# Antibody Fv design against a DUF1801 domain-containing protein

The target was a DUF1801 domain-containing protein from Chitinophagaceae.

Target sequence: MAKLTQEDLLNIFNELKKIISPYRKGNMHPRIDIQGKYDLWAEKEVEVEGRKMDAVYFCGLIIQSSYVGFYFMPVYARPEMKAELAPELVKCLKGKSCFHMKTADKEMMKHVKDAMKKGYDMYKKMGWY

Starting Fv, with heavy (HC) and light (LC) chains each numbered sequentially: VH: QVQLQQWGAGLLKPSETLSLTCGVYGESLIDQIWSWVRQPPGKRLEWIGEIFDFGFVKYHPSLKSRVTISLDMSKNQFSLNLTSVTAADTAVYFCARSGLSKEIGFDPWGQGTLVTVSS VL: DIQMTQSPSFVSASVGDRVTITCRASQGIDDDLAWYQQKPGKAPKLVIYANTNLASGVPSRFSGSGSGTEFTLTISSLQPEDFATYYCQHDDYYVSFGQGTKLEIK

All structures and binding changes here were predicted by computation, not observed in experiments.

## CDR-H3 and the light-chain contacts

Round 1 made HC S101T with LC D30N/D32T, and all told the variant was predicted to bind more weakly than the starting template. HC Thr101 kept serine's contacts with target Tyr71, Cys98 and His100. Both LC aspartates, however, had formed salt bridges with target Lys82, which their neutral replacements could not do. That lost charge pairing was the likeliest cause.

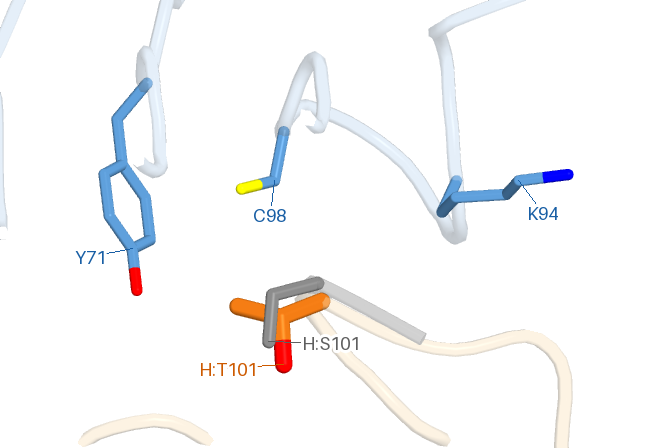
HC S101T beside target Tyr71, Lys94 and Cys98, with the old side chain gray, the new one orange and target residues blue. Each close-up shows one of several predicted models, with close polar atoms joined by dashes; the description keeps to bonds found in a majority of the models.

With HC S101Q in round 2, the modelled complex seemed far more loosely bound. Glutamine still lay against target Tyr71 and Cys98, but the backbone hydrogen bond to target His100 went, as did the one from HC Leu100 to target Ser97. The long polar side chain probably unsettled the loop without offering anything in return.

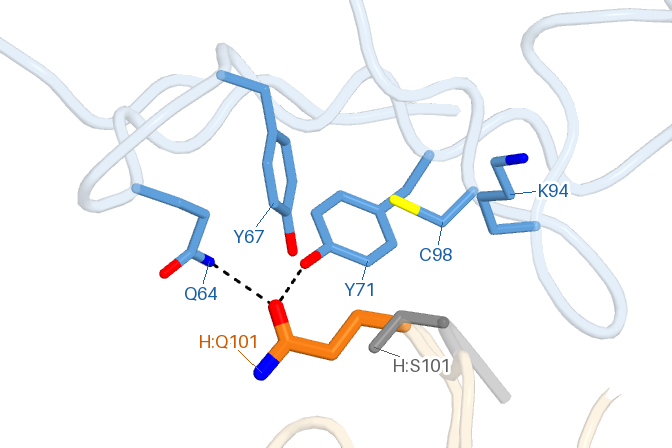
HC S101Q with target Tyr71, Lys94 and Cys98.

Round 3 brought HC D31L with LC Y93W, which greatly impaired predicted binding. HC Leu31 traded a hydrogen bond to target Tyr71 for contact with target Tyr57. LC Tyr93 had covered target Ala77, Arg78 and Pro79 and hydrogen-bonded to the Ala77 backbone, whereas tryptophan met only Pro79 and Lys82. Either lost bond could have mattered.

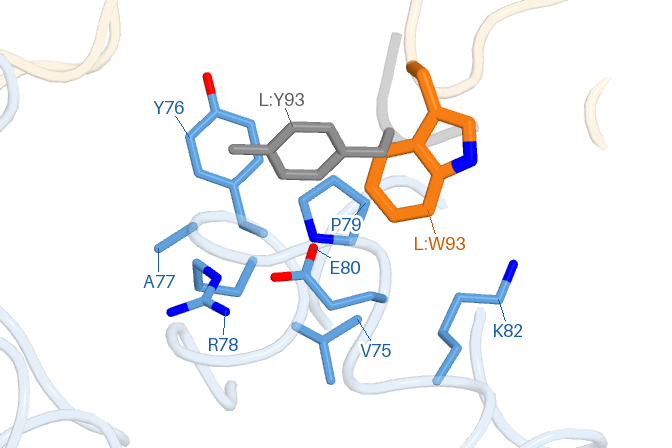
LC Y93W along target Ala77, Arg78, Pro79 and Lys82.

## In and around CDR-H2

The HC K58L/S101N variant of round 4 was expected to bind much more weakly. HC Lys58 had rested on target Tyr76 and hydrogen-bonded to its backbone, which a leucine side chain cannot do. The variant could not be placed reliably on the target, so neither edit could be singled out.

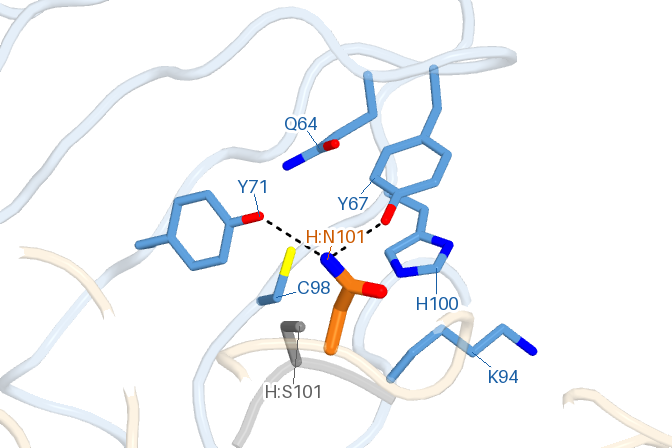
HC S101N near target Tyr71, Cys98 and His100.

With HC G55Y/G99I in round 5, the computed complex looked much looser. HC Gly55 had made a backbone hydrogen bond to target Arg51, and HC Gly99 had grazed target Gly95 and Lys96. Bulky replacements may have crowded the loops or restricted their backbones, but the modelled placement was too uncertain to tell.

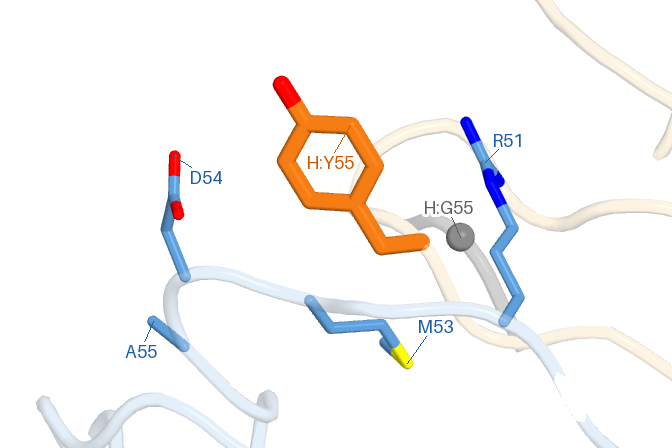
HC G55Y near target Arg51, Met53 and Ala55.

Round 6 tried HC G55R alone, and it sharply reduced predicted binding. Arginine reached target Trp41, Tyr57 and Met73, while HC Phe54 lost target Tyr57 and HC Phe56 lost target Val56. A large side chain here apparently displaced its neighbours.

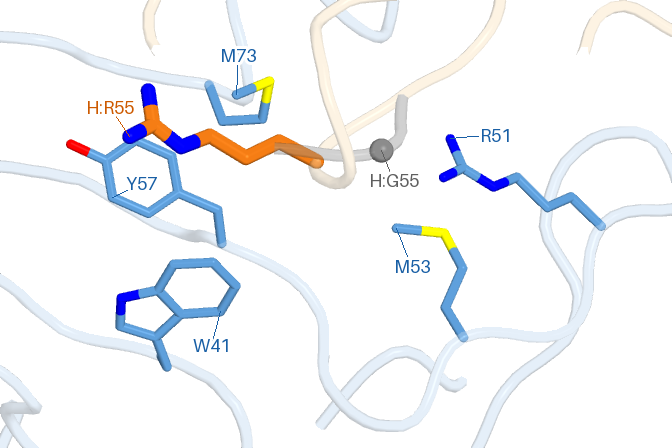
HC G55R among target Trp41, Arg51, Tyr57 and Met73.

The HC F54K variant of round 7 was predicted to bind more strongly and became the template. Lysine lay against target Trp41 and Tyr57, as phenylalanine had. HC Phe52 left target Tyr76, gaining contact with Tyr57 and a backbone hydrogen bond to Arg51. Lysine may have suited the aromatic pair because its flexible stem can follow the rings while its charge interacts with their faces.

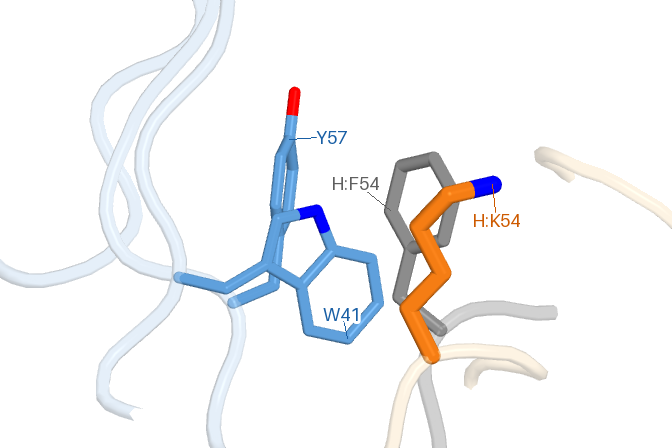
HC F54K against target Trp41 and Tyr57.

With HC D53E in round 8, the modelled complex seemed about as tightly bound, and the template stood. Aspartate had only brushed target Arg51. Glutamate gained a backbone hydrogen bond to it but no salt bridge, so the extra reach apparently added little.

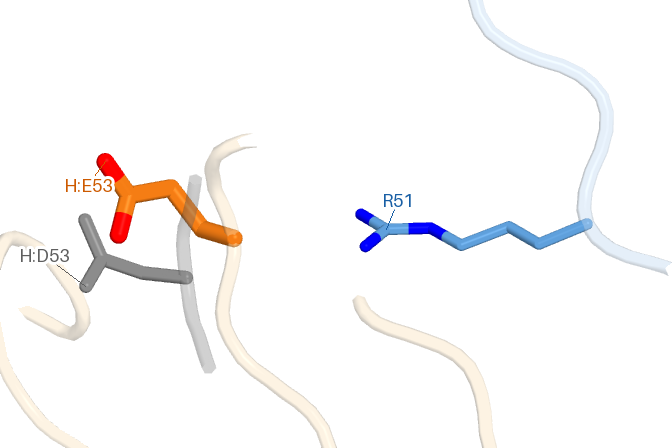
HC D53E next to target Arg51.

## CDR-L3 and the two central heavy-chain loops

Round 9 introduced LC Y93E/V95F, which impaired predicted binding. LC Phe95 made fuller contact with target Lys96 than valine had. LC Glu93 kept target Pro79 but lost Ala77 and Arg78, and sat close to target Glu80. Lost ring packing and charge repulsion plausibly outweighed any gain.

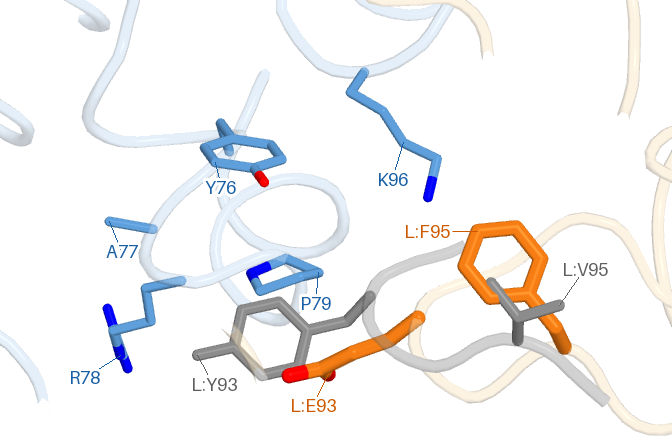
LC Y93E/V95F with target Ala77, Arg78, Pro79 and Lys96.

All told, the HC V57N/L100S/S101L variant of round 10 was expected to bind no differently, and it was not kept. HC Asn57 loosened valine's contact with target Glu49 and Arg51, and HC Ser100 scarcely reached the target. HC Leu101 took over the backbone pairing with target Lys96 and Ser97, extended it to Cys98, and lay against Tyr71 and Met73. Leucine's role seemed simply to have moved along by one residue.

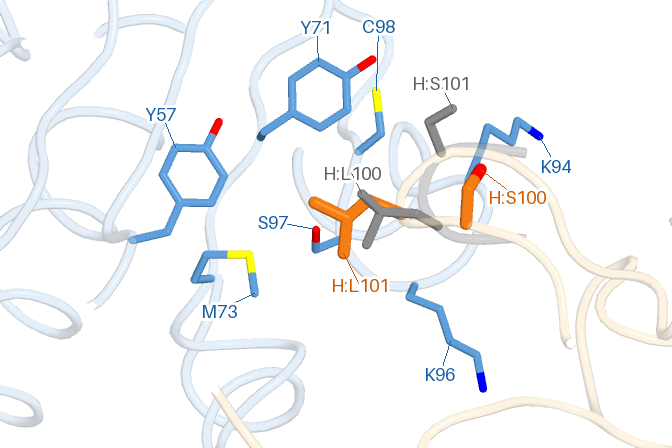
HC L100S/S101L with target Tyr71, Met73, Lys96, Ser97 and Cys98.

With HC L100F/S101Y in round 11, the modelled complex seemed more tightly bound, making this the new template. HC Phe100 gave up leucine's backbone pairing but spread over target Tyr57, Tyr71, Met73 and Ser97. HC Tyr101 left target Cys98 and His100 to meet Ile62 and Tyr71, with a backbone hydrogen bond to the latter. Broader hydrophobic coverage probably more than repaid the lost bonds.

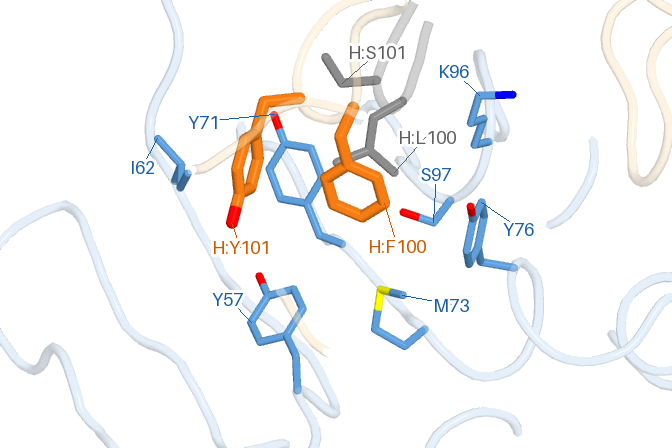
HC L100F/S101Y against target Tyr57, Ile62, Tyr71, Met73 and Ser97.

Round 12 made HC E50M/Y101V, which badly impaired predicted binding. HC Glu50 had hydrogen-bonded to target Tyr76 and formed a salt bridge with target Lys96; methionine merely rested on Tyr76. HC Val101 kept target Ile62 and the backbone bond but no longer packed against Tyr71. Both losses may have contributed.

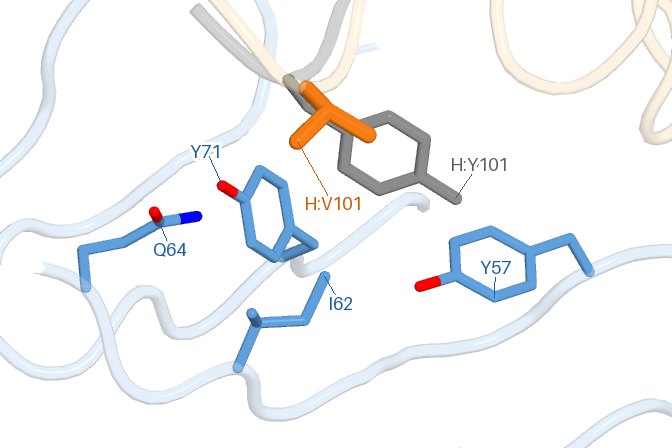
HC Y101V near target Tyr57, Ile62 and Tyr71.

The HC F52I/F100L/Y101S variant of round 13 was predicted to bind more strongly and became the template. The Fv shifted on the target. HC Ile52 lay against target Tyr76, where phenylalanine had contacted Arg51 and Met73. The restored HC Leu100 and Ser101 recovered their backbone bonds to target Lys96, Ser97 and His100, and HC Tyr59 reached target Arg51. Only HC F52I separated this design from the round 7 template, suggesting that the smaller, branched side chain let the Fv seat better.

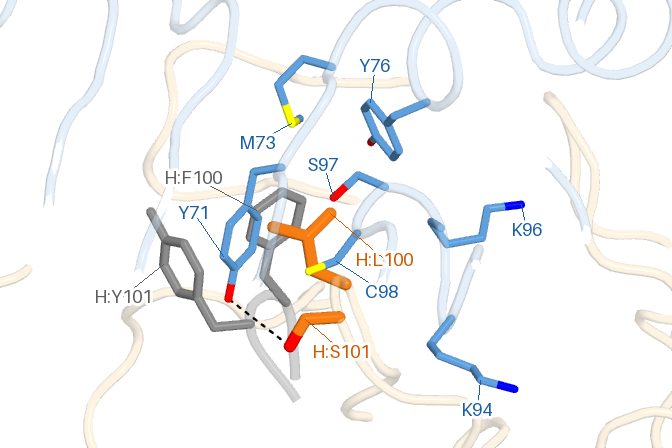
HC F100L/Y101S with target Tyr71, Lys96, Ser97 and Cys98.

## Across the loops and their flanks

With HC G55L and LC Y93R in round 14, the computed complex seemed far looser. HC Leu55 met target Trp41, while neighbouring HC Lys54 lost its backbone pairing with target Tyr57 and its contact with Met73. LC Arg93 gave up tyrosine's hydrogen bond to target Glu49 and its packing on Ala77 and Pro79, settling beside the like-charged Arg78. Crowding and repulsion were both plausible causes.

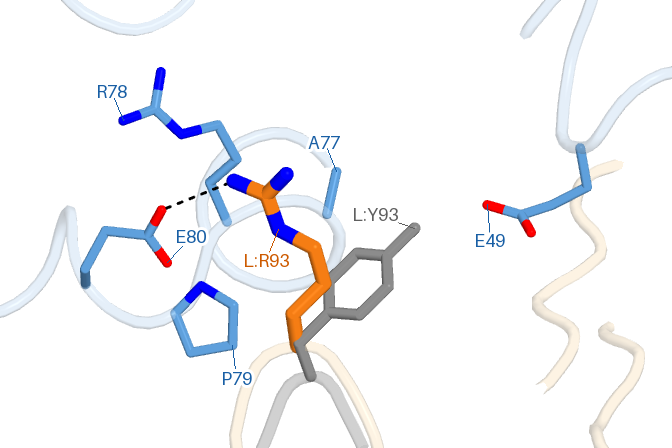
LC Y93R near target Glu49, Ala77, Arg78 and Pro79.

Round 15 tested HC Y59A, which weakened predicted binding. Tyrosine had lain against target Arg51, whereas alanine made no lasting contact, and HC Lys54 again lost its backbone pairing. The ring probably helped brace this side of CDR-H2.

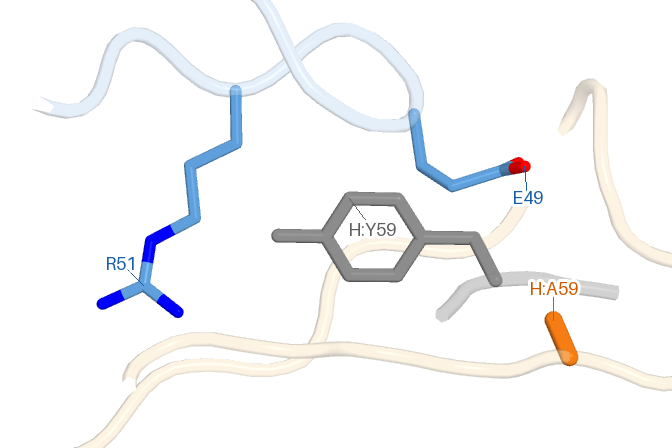
HC Y59A near target Glu49 and Arg51.

The HC F56L/L100V/E103D variant of round 16 was expected to bind more weakly. HC Leu56 kept target Met73, Tyr76 and Trp128 but exchanged Val56 for Val48 and Met53. HC Val100 retained its backbone pairing while its packing moved from target Ser97 to Tyr71. HC Asp103 stayed on target Lys94 and added a hydrogen bond to the Gly95 backbone. These exchanges did not clearly explain the decline, though HC Lys54 and Tyr59 also lost contacts.

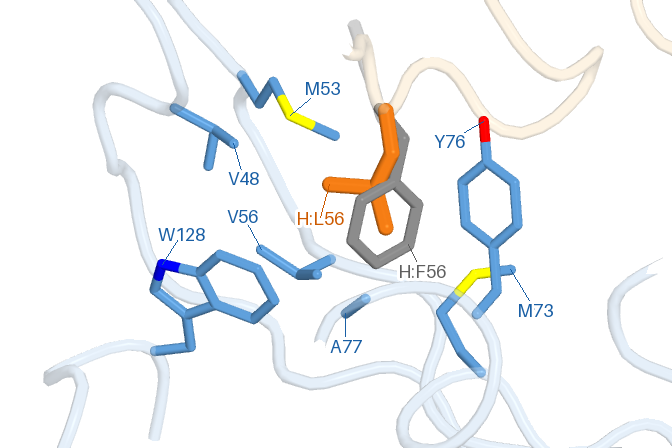
HC F56L among target Val48, Met53, Val56, Met73, Tyr76 and Trp128.

With HC E103V and LC D92E in round 17, the modelled complex seemed about as tightly bound, and the template stood. HC Val103 still lay against target Lys94, suggesting that this contact needed no charge. LC Glu92 preserved aspartate's contact with target Pro79 and its backbone hydrogen bond to Lys96.

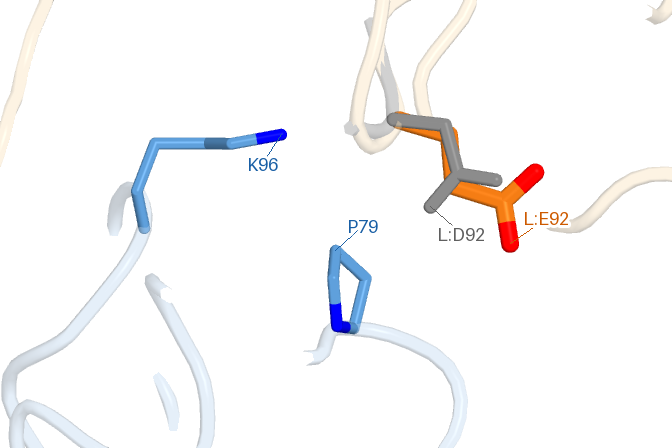
LC D92E beside target Pro79 and Lys96.

## What the target wanted

The best design came from round 13 and differed from the start only by HC F52I/F54K. Its interface was modelled with confidence, and it was predicted to bind far more strongly than the starting Fv.

Final sequence: VH: QVQLQQWGAGLLKPSETLSLTCGVYGESLIDQIWSWVRQPPGKRLEWIGEIIDKGFVKYHPSLKSRVTISLDMSKNQFSLNLTSVTAADTAVYFCARSGLSKEIGFDPWGQGTLVTVSS VL: DIQMTQSPSFVSASVGDRVTITCRASQGIDDDLAWYQQKPGKAPKLVIYANTNLASGVPSRFSGSGSGTEFTLTISSLQPEDFATYYCQHDDYYVSFGQGTKLEIK

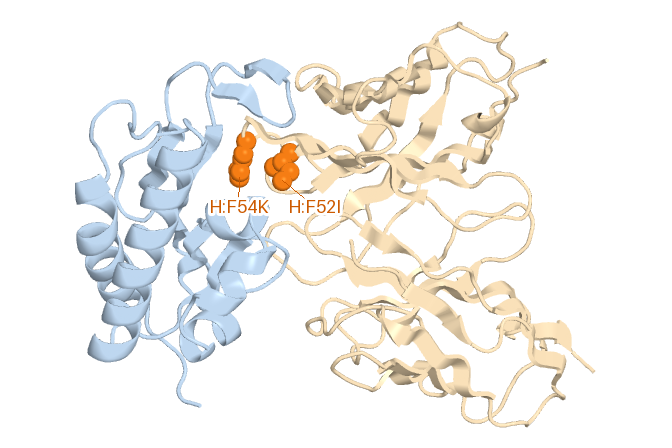
The whole final complex, with the target pale blue, the binder pale orange and side chains that differ from the start as orange spheres.

The predictions favored a compact, flexible CDR-H2 over target Tyr57, Met73 and Tyr76: isoleucine at HC 52, lysine at HC 54 and glycine at HC 55. HC Tyr59 was worth keeping against target Arg51. So, on the evidence of combined edits only, were HC Phe56 in its hydrophobic patch and the hydrogen-bonding HC Glu50 and Lys58 at target Tyr76.

In CDR-H3, they favored a hydrophobic residue near target Tyr71 and Ser97. HC Leu100/Ser101 also supplied backbone pairing, while an aromatic pair offered an alternative based on packing. On the light chain, they favored acidic residues facing target Lys82 and Lys96, and tyrosine at LC 93 over target Ala77 and Pro79.

The edits tried at HC 53, HC 103 and LC 92 made little predicted difference in rounds 8 and 17. The predictions argued against bulk at HC 55, glutamine at HC 101 and, less directly, either charge at LC 93 or the loss of acids that paired with the target's lysines.